User: The target is the FAD assembly factor SdhE from an Oceanospirillaceae bacterium.

Target sequence: MGDGKVLSATELKRQIWHSRRGMLELDVLLEPFARNELANLAGHEQQVYIRLLAHQDPDIFAWLMGNAKCPDQDLASMVERIQHYAASGFST

Starting nanobody sequence: QLQLVESGGGLVQAGGSMRLSCAASGFSNIFKMGWHRQAPGKQRELVAKIIGDDTDYDDSVKGRFTISRDNTKNTVYLQMNSLKVEDTAVYYCAALDLSRSRFSLYWGQGTQVTVSS

Computed backbone of the complex, before any changes:
Amino acid sequence: MGDGKVLSATELKRQIWHSRRGMLELDVLLEPFARNELANLAGHEQQVYIRLLAHQDPDIFAWLMGNAKCPDQDLASMVERIQHYAASGFST
Amino acid sequence: QLQLVESGGGLVQAGGSMRLSCAASGFSNIFKMGWHRQAPGKQRELVAKIIGDDTDYDDSVKGRFTISRDNTKNTVYLQMNSLKVEDTAVYYCAALDLSRSRFSLYWGQGTQVTVSS
Repeated sequence: MGDGKVLSATELKRQIWHSRRGMLELDVLLEPFARNELANLAGHEQQVYIRLLAHQDPDIFAWLMGNAKCPDQDLASMVERIQHYAASGFST
Repeated sequence: QLQLVESGGGLVQAGGSMRLSCAASGFSNIFKMGWHRQAPGKQRELVAKIIGDDTDYDDSVKGRFTISRDNTKNTVYLQMNSLKVEDTAVYYCAALDLSRSRFSLYWGQGTQVTVSS
């Protein structure tokens, strides 16, 4: 099944905390998304986000900046969601 | 020094084509690039934008204009086909840069596109 269980409030707080990587540019991309959008995703999509966070910071950053190809379609779709969210406050 | 330089504008007949280029230099991490336009007496409006491989267009240009990016350079292009008189405007390149923990928006000087009937 594609939809798995949604994260509990406690699990969401854990993932928000894990979205702070200690790399300034990456934190600006991940933490606001985790804080404001992760809860709105289907359970399967939440699990994709968790899987994204399991990768190394340079890889995640390169994907989010569009500088490297993401290795699978689910991760690529999640990267696109994060990119769109991060840019939503700017009319460029 | 951070700089966006547009080129390729000019005069073209209705139904014709034109390609705009925007070269970015001095930037650390360009997150998004795009093209906006401003016709006389009108507000500046988004034409096309690109993040990574994802592109988006204003409805008025969809199917006629194509934004693309050179993966090895910080250069973005706007291919404009089937041009109409209403496409006449100053076209501006925009870049959203991410440095440290801050997004900053930069604009080029603009290039005039004039479509004559």

Expert: The structures and binding outcomes here are all predictions, with no measurements behind them.

User: Is Ser101Gly/Leu105Lys in the binder beneficial, detrimental or neutral?

Expert: Strongly beneficial, by prediction, and this design becomes the running best. In CDR3, Ser101 only grazes target Leu24 and Val28, whereas Gly101 hydrogen-bonds through its backbone to target Glu25. Lys105 trades leucine's packing against target Thr92 for a hydrogen bond to that residue's backbone. Binder His36 loses its contact there, and binder Arg100 its backbone-to-backbone bond with Glu25. Glycine's flexibility and lysine's polar tip may both help, but their effects cannot be separated.

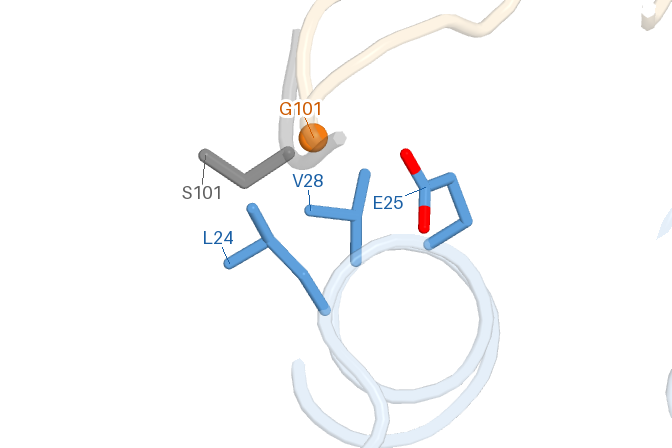
Ser101Gly beside target Leu24, Glu25 and Val28, with the old side chain gray, the new residue orange and the target blue. Throughout, dashed lines are the polar contacts of just the one model drawn; some don't hold up in repeat predictions, and the text doesn't count them.

User: Relative to the running best, is Phe31Val/Gly101Met tighter or looser?

Expert: Much looser, as modelled. In the running best, CDR1's Phe31 nestles among target Leu29, Met65, Gln83, Ala86 and Ala87. Valine probably underfills that largely nonpolar pocket, and methionine may strain CDR3, but the variant cannot be placed reliably, so its contacts are unknown.

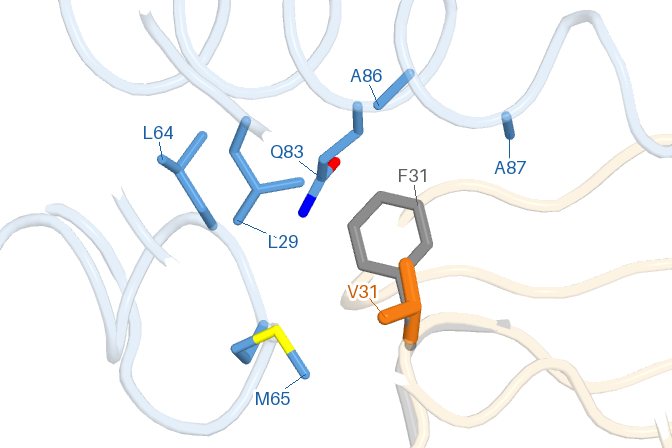
Phe31Val laid onto the earlier design's pose, with target Leu29, Leu64, Met65, Gln83, Ala86 and Ala87.

User: Is Asp53Glu/Gly101Arg a better binder than the running best?

Expert: No, it is predicted to be poorer. In CDR2, Glu53 keeps aspartate's salt bridge to target Lys69 and adds packing there. Arg101 lies against target Leu24 and Val28 but lacks glycine's bond to Glu25, which may matter more than the added contact.

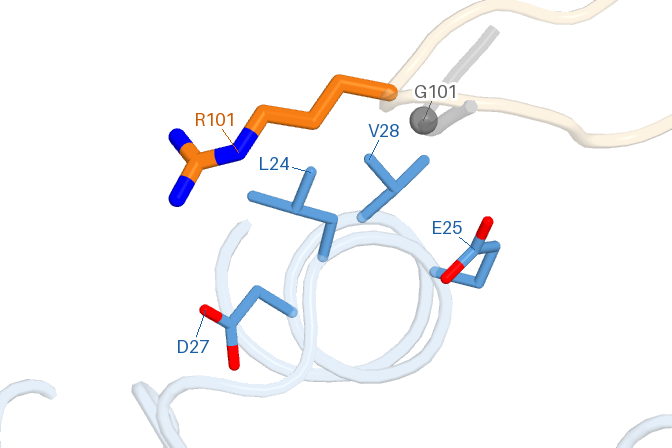
Gly101Arg with target Leu24, Glu25, Asp27 and Val28.

User: What happens to affinity with Phe31Ile/Ser99Ala?

Expert: Predicted affinity falls sharply, and no dependable binding arrangement emerges. CDR3's Ser99 only brushes target Glu25 beforehand, so suspicion falls on the loss of Phe31. Isoleucine is hydrophobic too, but lacks the ring's reach and flat face.

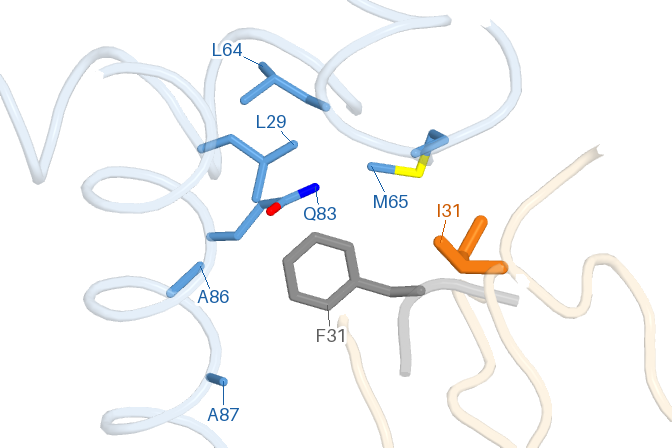
Phe31Ile with target Leu29, Leu64, Met65, Gln83, Ala86 and Ala87.

User: Which label fits Leu96Ile/Gly101Trp: beneficial, detrimental or neutral?

Expert: Strongly detrimental, in the prediction. CDR3's Ile96 meets target Phe90 as leucine does. Trp101 leans on target Leu24 and forfeits the bond to Glu25, again suggesting that bulk here does not make up for glycine's backbone geometry.

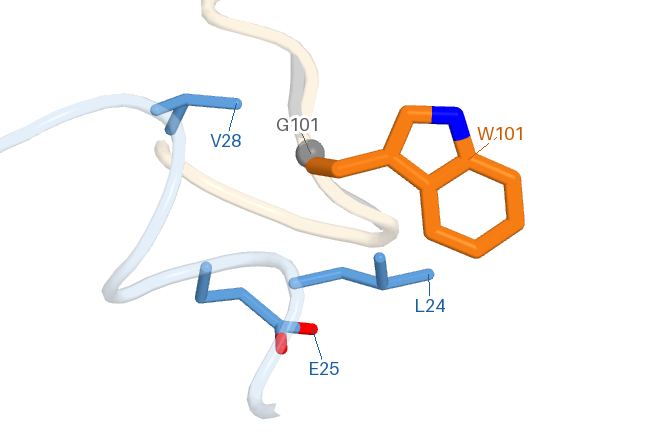
Gly101Trp with target Leu24, Glu25 and Val28.

User: Does Lys32Ala/Asp97Thr bind more tightly or more loosely?

Expert: Far more tightly, as computed, so it becomes the running best, retaining Gly101 and Lys105. CDR1's Lys32 hydrogen-bonds to the backbone of target Phe90, while Ala32 hardly reaches that residue. Framework His36 now takes over the bond, and both it and framework Leu46 pack against Phe90. Binder Phe103 loses contact with Phe90, as does binder Asn29 with target Met65.

The shorter side chain may let the target settle against the framework. Neither Asp97 nor Thr97 in CDR3 has a lasting target contact, though an indirect contribution remains possible.

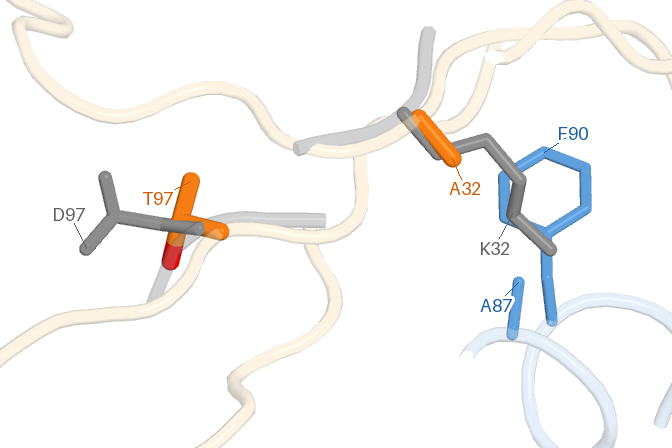
Lys32Ala/Asp97Thr with target Ala87 and Phe90.

User: Is Ile30Leu/Arg100Tyr a better binder?

Expert: No, the predictions put them on par, and the running best stays. Either residue at CDR1 position 30 only skims target Met65. Tyr100, like arginine, bonds to target Glu25 through its backbone, which may explain why the side chain can change. Binder Asp56 gains contact with target His84 without evident benefit.

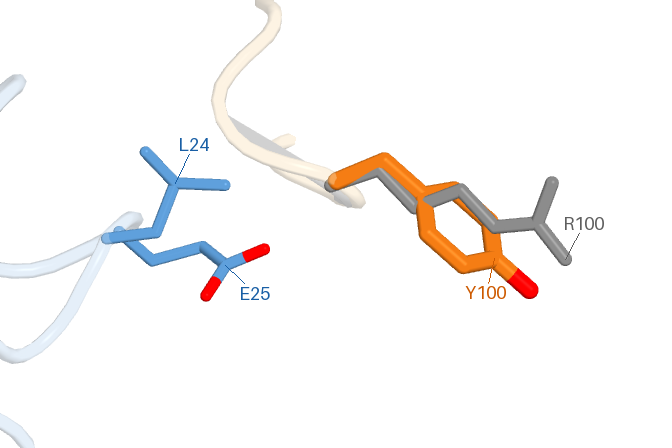
Arg100Tyr with target Leu24 and Glu25.

User: How does affinity respond to Ala95Phe/Gly101Phe?

Expert: Modelled affinity falls. CDR3 position 95 stays at the fringe of target Phe90 despite its new ring. Phe101 rests on target Leu24, but binder positions 100 and 101 both lose their backbone bonds to target Glu25, the likelier cost.

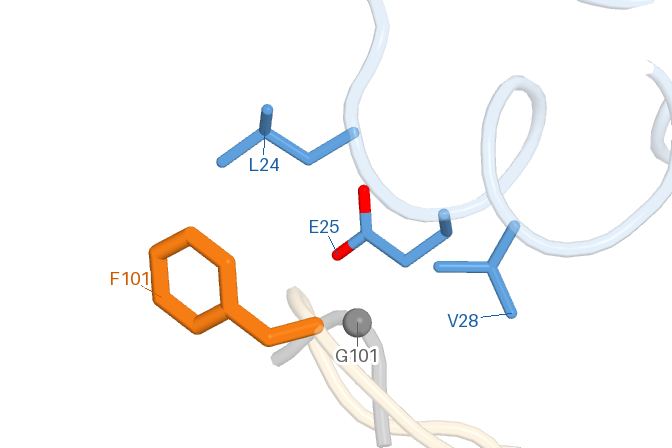
Gly101Phe with target Leu24, Glu25 and Val28.

User: Is Phe31Val/Gly101Trp beneficial, detrimental or neutral?

Expert: It is predicted to be highly detrimental. Of the target pocket that Phe31 fills, Val31 reaches only Ala87. Trp101 touches target Leu24, while the backbone bonds from binder positions 100 and 101 to target Glu25 disappear. Both losses probably contribute.

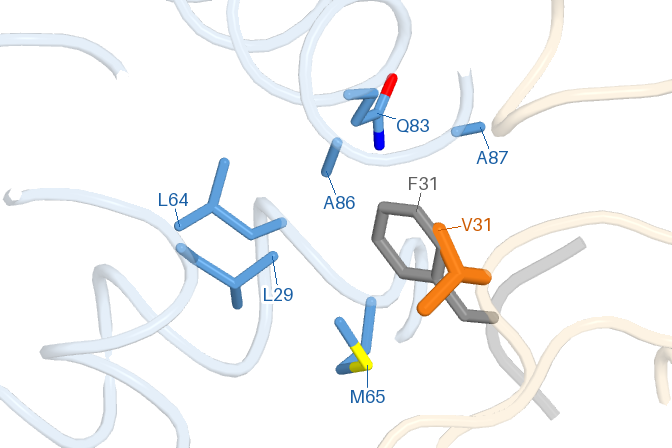
Phe31Val with target Leu29, Leu64, Met65, Gln83, Ala86 and Ala87.

User: Is Met33Phe/Ala94Phe tighter or looser?

Expert: Much looser, by prediction. CDR3's Ala94 sits against target Phe90 and CDR1's Met33 grazes it, yet neither replacement keeps a stable target contact. Binder His36 and Leu46 release Phe90, although binder Phe103 regains it. The added rings plausibly distort its seat on the framework.

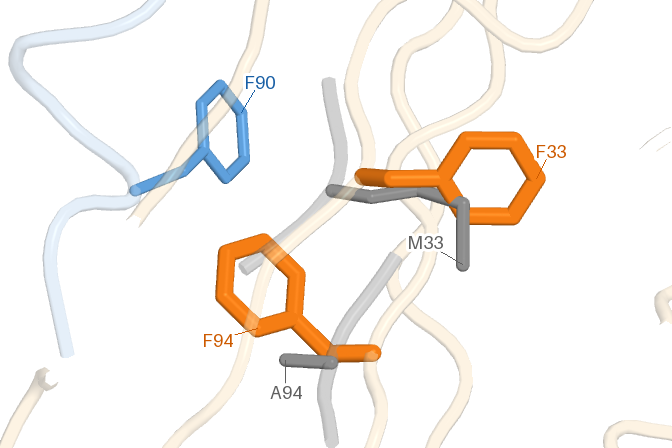
Met33Phe/Ala94Phe with target Phe90.

User: Does Phe31Met/Gly34Asp make a better binder?

Expert: No, it is expected to be far poorer. Met31 retains target Leu29 and Met65 but misses Gln83, Ala86 and Ala87. Where CDR1's Gly34 scarcely meets target Phe90, Asp34 presses against it and hydrogen-bonds to target Ser91, while binder His36 and Leu46 lose hold of Phe90. Both hydrophobic patches appear compromised.

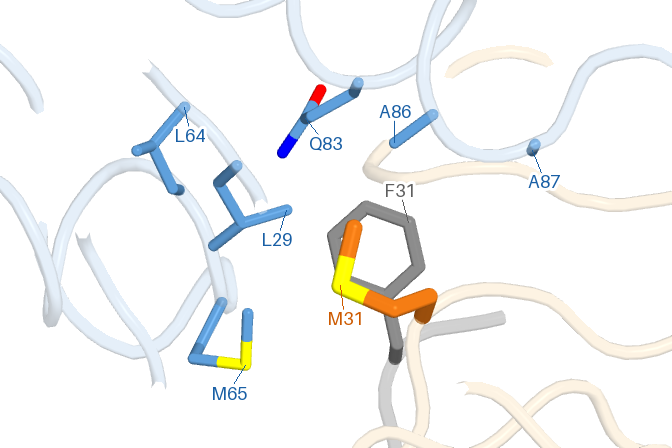
Phe31Met with target Leu29, Leu64, Met65, Gln83, Ala86 and Ala87.

User: What does Leu96Pro/Arg100Phe do to affinity?

Expert: Computed affinity drops steeply, and the variant's placement is too uncertain to assign contacts. Beforehand, Leu96 lies against target Ala87 and Phe90, and Arg100's backbone bonds to target Glu25. Since an earlier design tolerates aromatic Tyr100, proline is the stronger suspect: it restricts the backbone and removes an amide hydrogen.

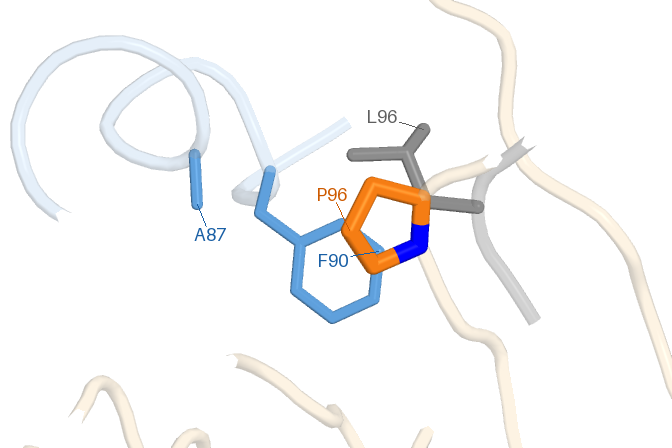
Leu96Pro with target Ala87 and Phe90.

User: Would you label Ile51Tyr/Lys105Phe beneficial, detrimental or neutral?

Expert: Neutral, as predicted, so it is not carried forward. CDR2's Tyr51 keeps isoleucine's contacts with target Gln83 and Ala87, adding packing and a hydrogen bond with His84. Phe105 still touches target Phe90 but cannot make lysine's present bonds to the backbone of Gly89 and Phe90. Gain and loss may cancel.

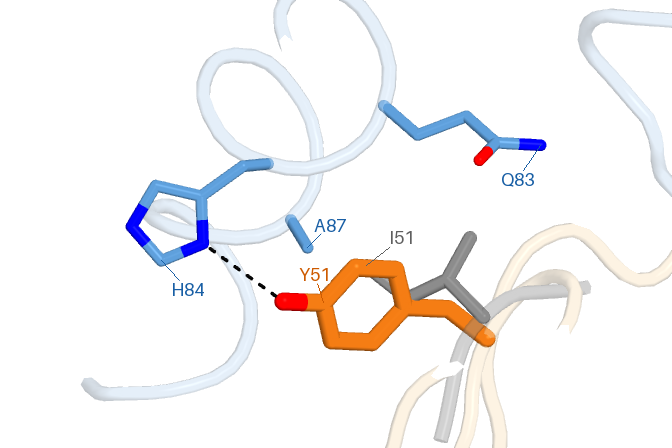
Ile51Tyr with target Gln83, His84 and Ala87.

User: Is Ile30Phe/Lys49Tyr a tighter or a looser binder?

Expert: Looser, as modelled. Position 30 remains at the edge of target Met65. CDR2's Tyr49 keeps lysine's contact with target Phe90, reaches Ala87 and hydrogen-bonds to His84, while binder Ile51 loses Ala87. Crowding is possible, but the contacts do not clearly explain the decline.

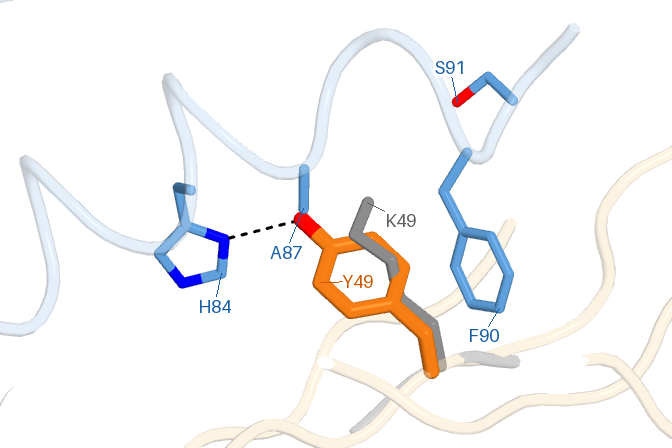
Lys49Tyr with target His84, Ala87, Phe90 and Ser91.

User: Is Asn29Ile/Asp53Glu better than the running best?

Expert: No, its predicted binding is poorer. CDR1's Ile29 makes fuller contact with target Met65 than asparagine does, and Glu53 preserves the salt bridge to target Lys69. However, framework Lys73 loses its hydrogen bond to the backbone of target Gly66. Both designs with Glu53 fare worse, though neither isolates it.

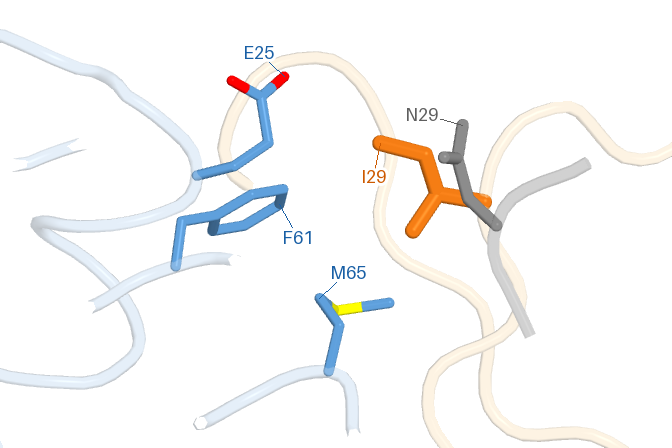
Asn29Ile with target Glu25, Phe61 and Met65.

User: What happens to affinity when Ile51Leu/Lys105Phe is introduced?

Expert: It is predicted to fall. Leu51 keeps target Gln83 but loses Ala87, and Phe105 again lacks lysine's hydrogen bonds. Binder Phe31 also slips off target Gln83. This design differs from Ile51Tyr/Lys105Phe only at position 51, so alongside Phe105, tyrosine outperforms leucine, perhaps by covering more of the target helix.

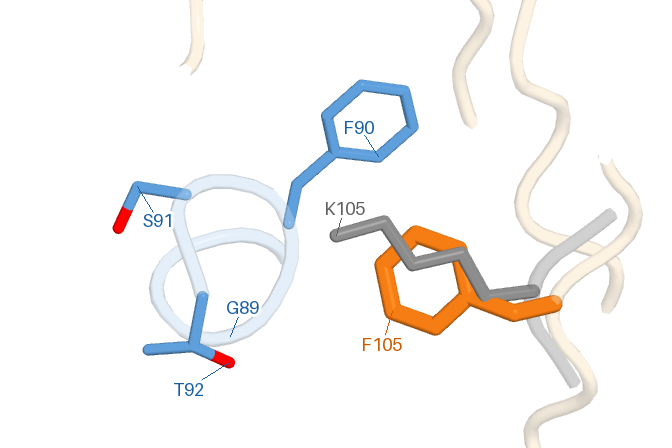
Lys105Phe with target Gly89, Phe90, Ser91 and Thr92.

User: Is Lys49Phe/Gly52Val beneficial, detrimental or neutral?

Expert: Detrimental, by prediction. Phe49 touches target Phe90 as lysine does, and Val52 firms up glycine's glancing contact with target Gly66. These contacts do not explain the loss, though branched valine might constrain CDR2.

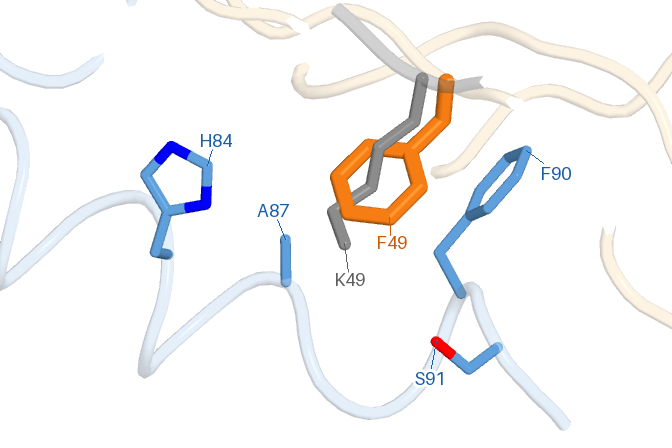
Lys49Phe with target His84, Ala87, Phe90 and Ser91.

User: Does Ile30Phe/Gly34Phe come out tighter or looser?

Expert: Looser, as computed. Phe30, like isoleucine, only brushes target Met65. Phe34 adds little to glycine's faint contact, merely grazing target Phe90 and Ser91. Binder His36 and Leu46 lose Phe90 as binder Phe103 picks it up. As with Asp34, a side chain here may obstruct the framework contact.

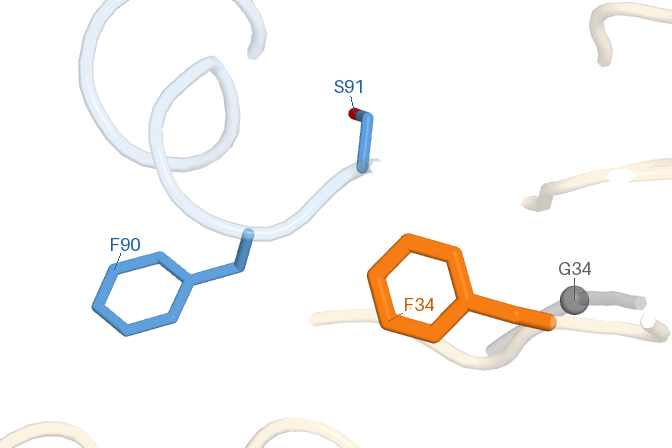
Gly34Phe with target Phe90 and Ser91.

User: Which design is best overall?

Expert: Lys32Ala/Asp97Thr/Ser101Gly/Leu105Lys, which is predicted to bind far better than the start and has a confidently modelled interface.

Its sequence: QLQLVESGGGLVQAGGSMRLSCAASGFSNIFAMGWHRQAPGKQRELVAKIIGDDTDYDDSVKGRFTISRDNTKNTVYLQMNSLKVEDTAVYYCAALTLSRGRFSKYWGQGTQVTVSS

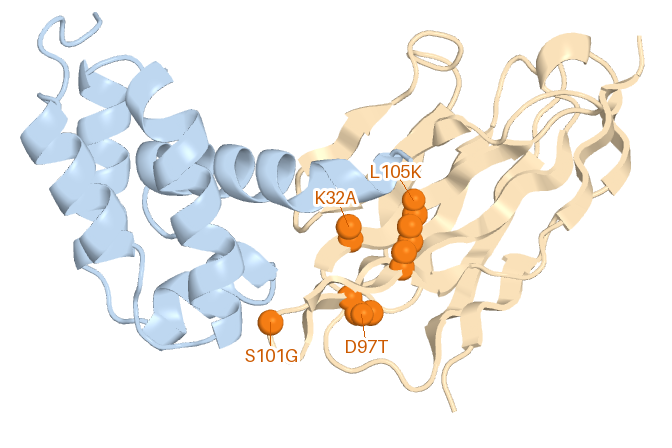
The whole final complex, with the target pale blue, the binder pale orange and side chains that differ from the start as orange spheres.

User: What does this target want from a binder?

Expert: The predictions favor phenylalanine at binder position 31, filling the pocket among target Leu29, Met65, Gln83, Ala86 and Ala87, with binder Leu98 covering Leu29 and Met65 alongside. They also favor glycine at 101, with the backbones of binder positions 100 and 101 bonding to target Glu25.

Target Phe90 appears to need room among binder His36, Leu46, Lys49 and Leu96, with small residues at 32, 34 and 94. Binder His36 and Lys105 supply hydrogen bonds to its backbone. In CDR2, Ile51 covers target Gln83 and Ala87, and acidic Asp53 pairs with target Lys69.

The predictions disfavor designs with aliphatic residues at binder position 31, large ones at 101, anything that crowds 33, 34 or 94, aromatics at 49, or proline at 96. Because the substitutions come in pairs, these preferences for single positions are inferences.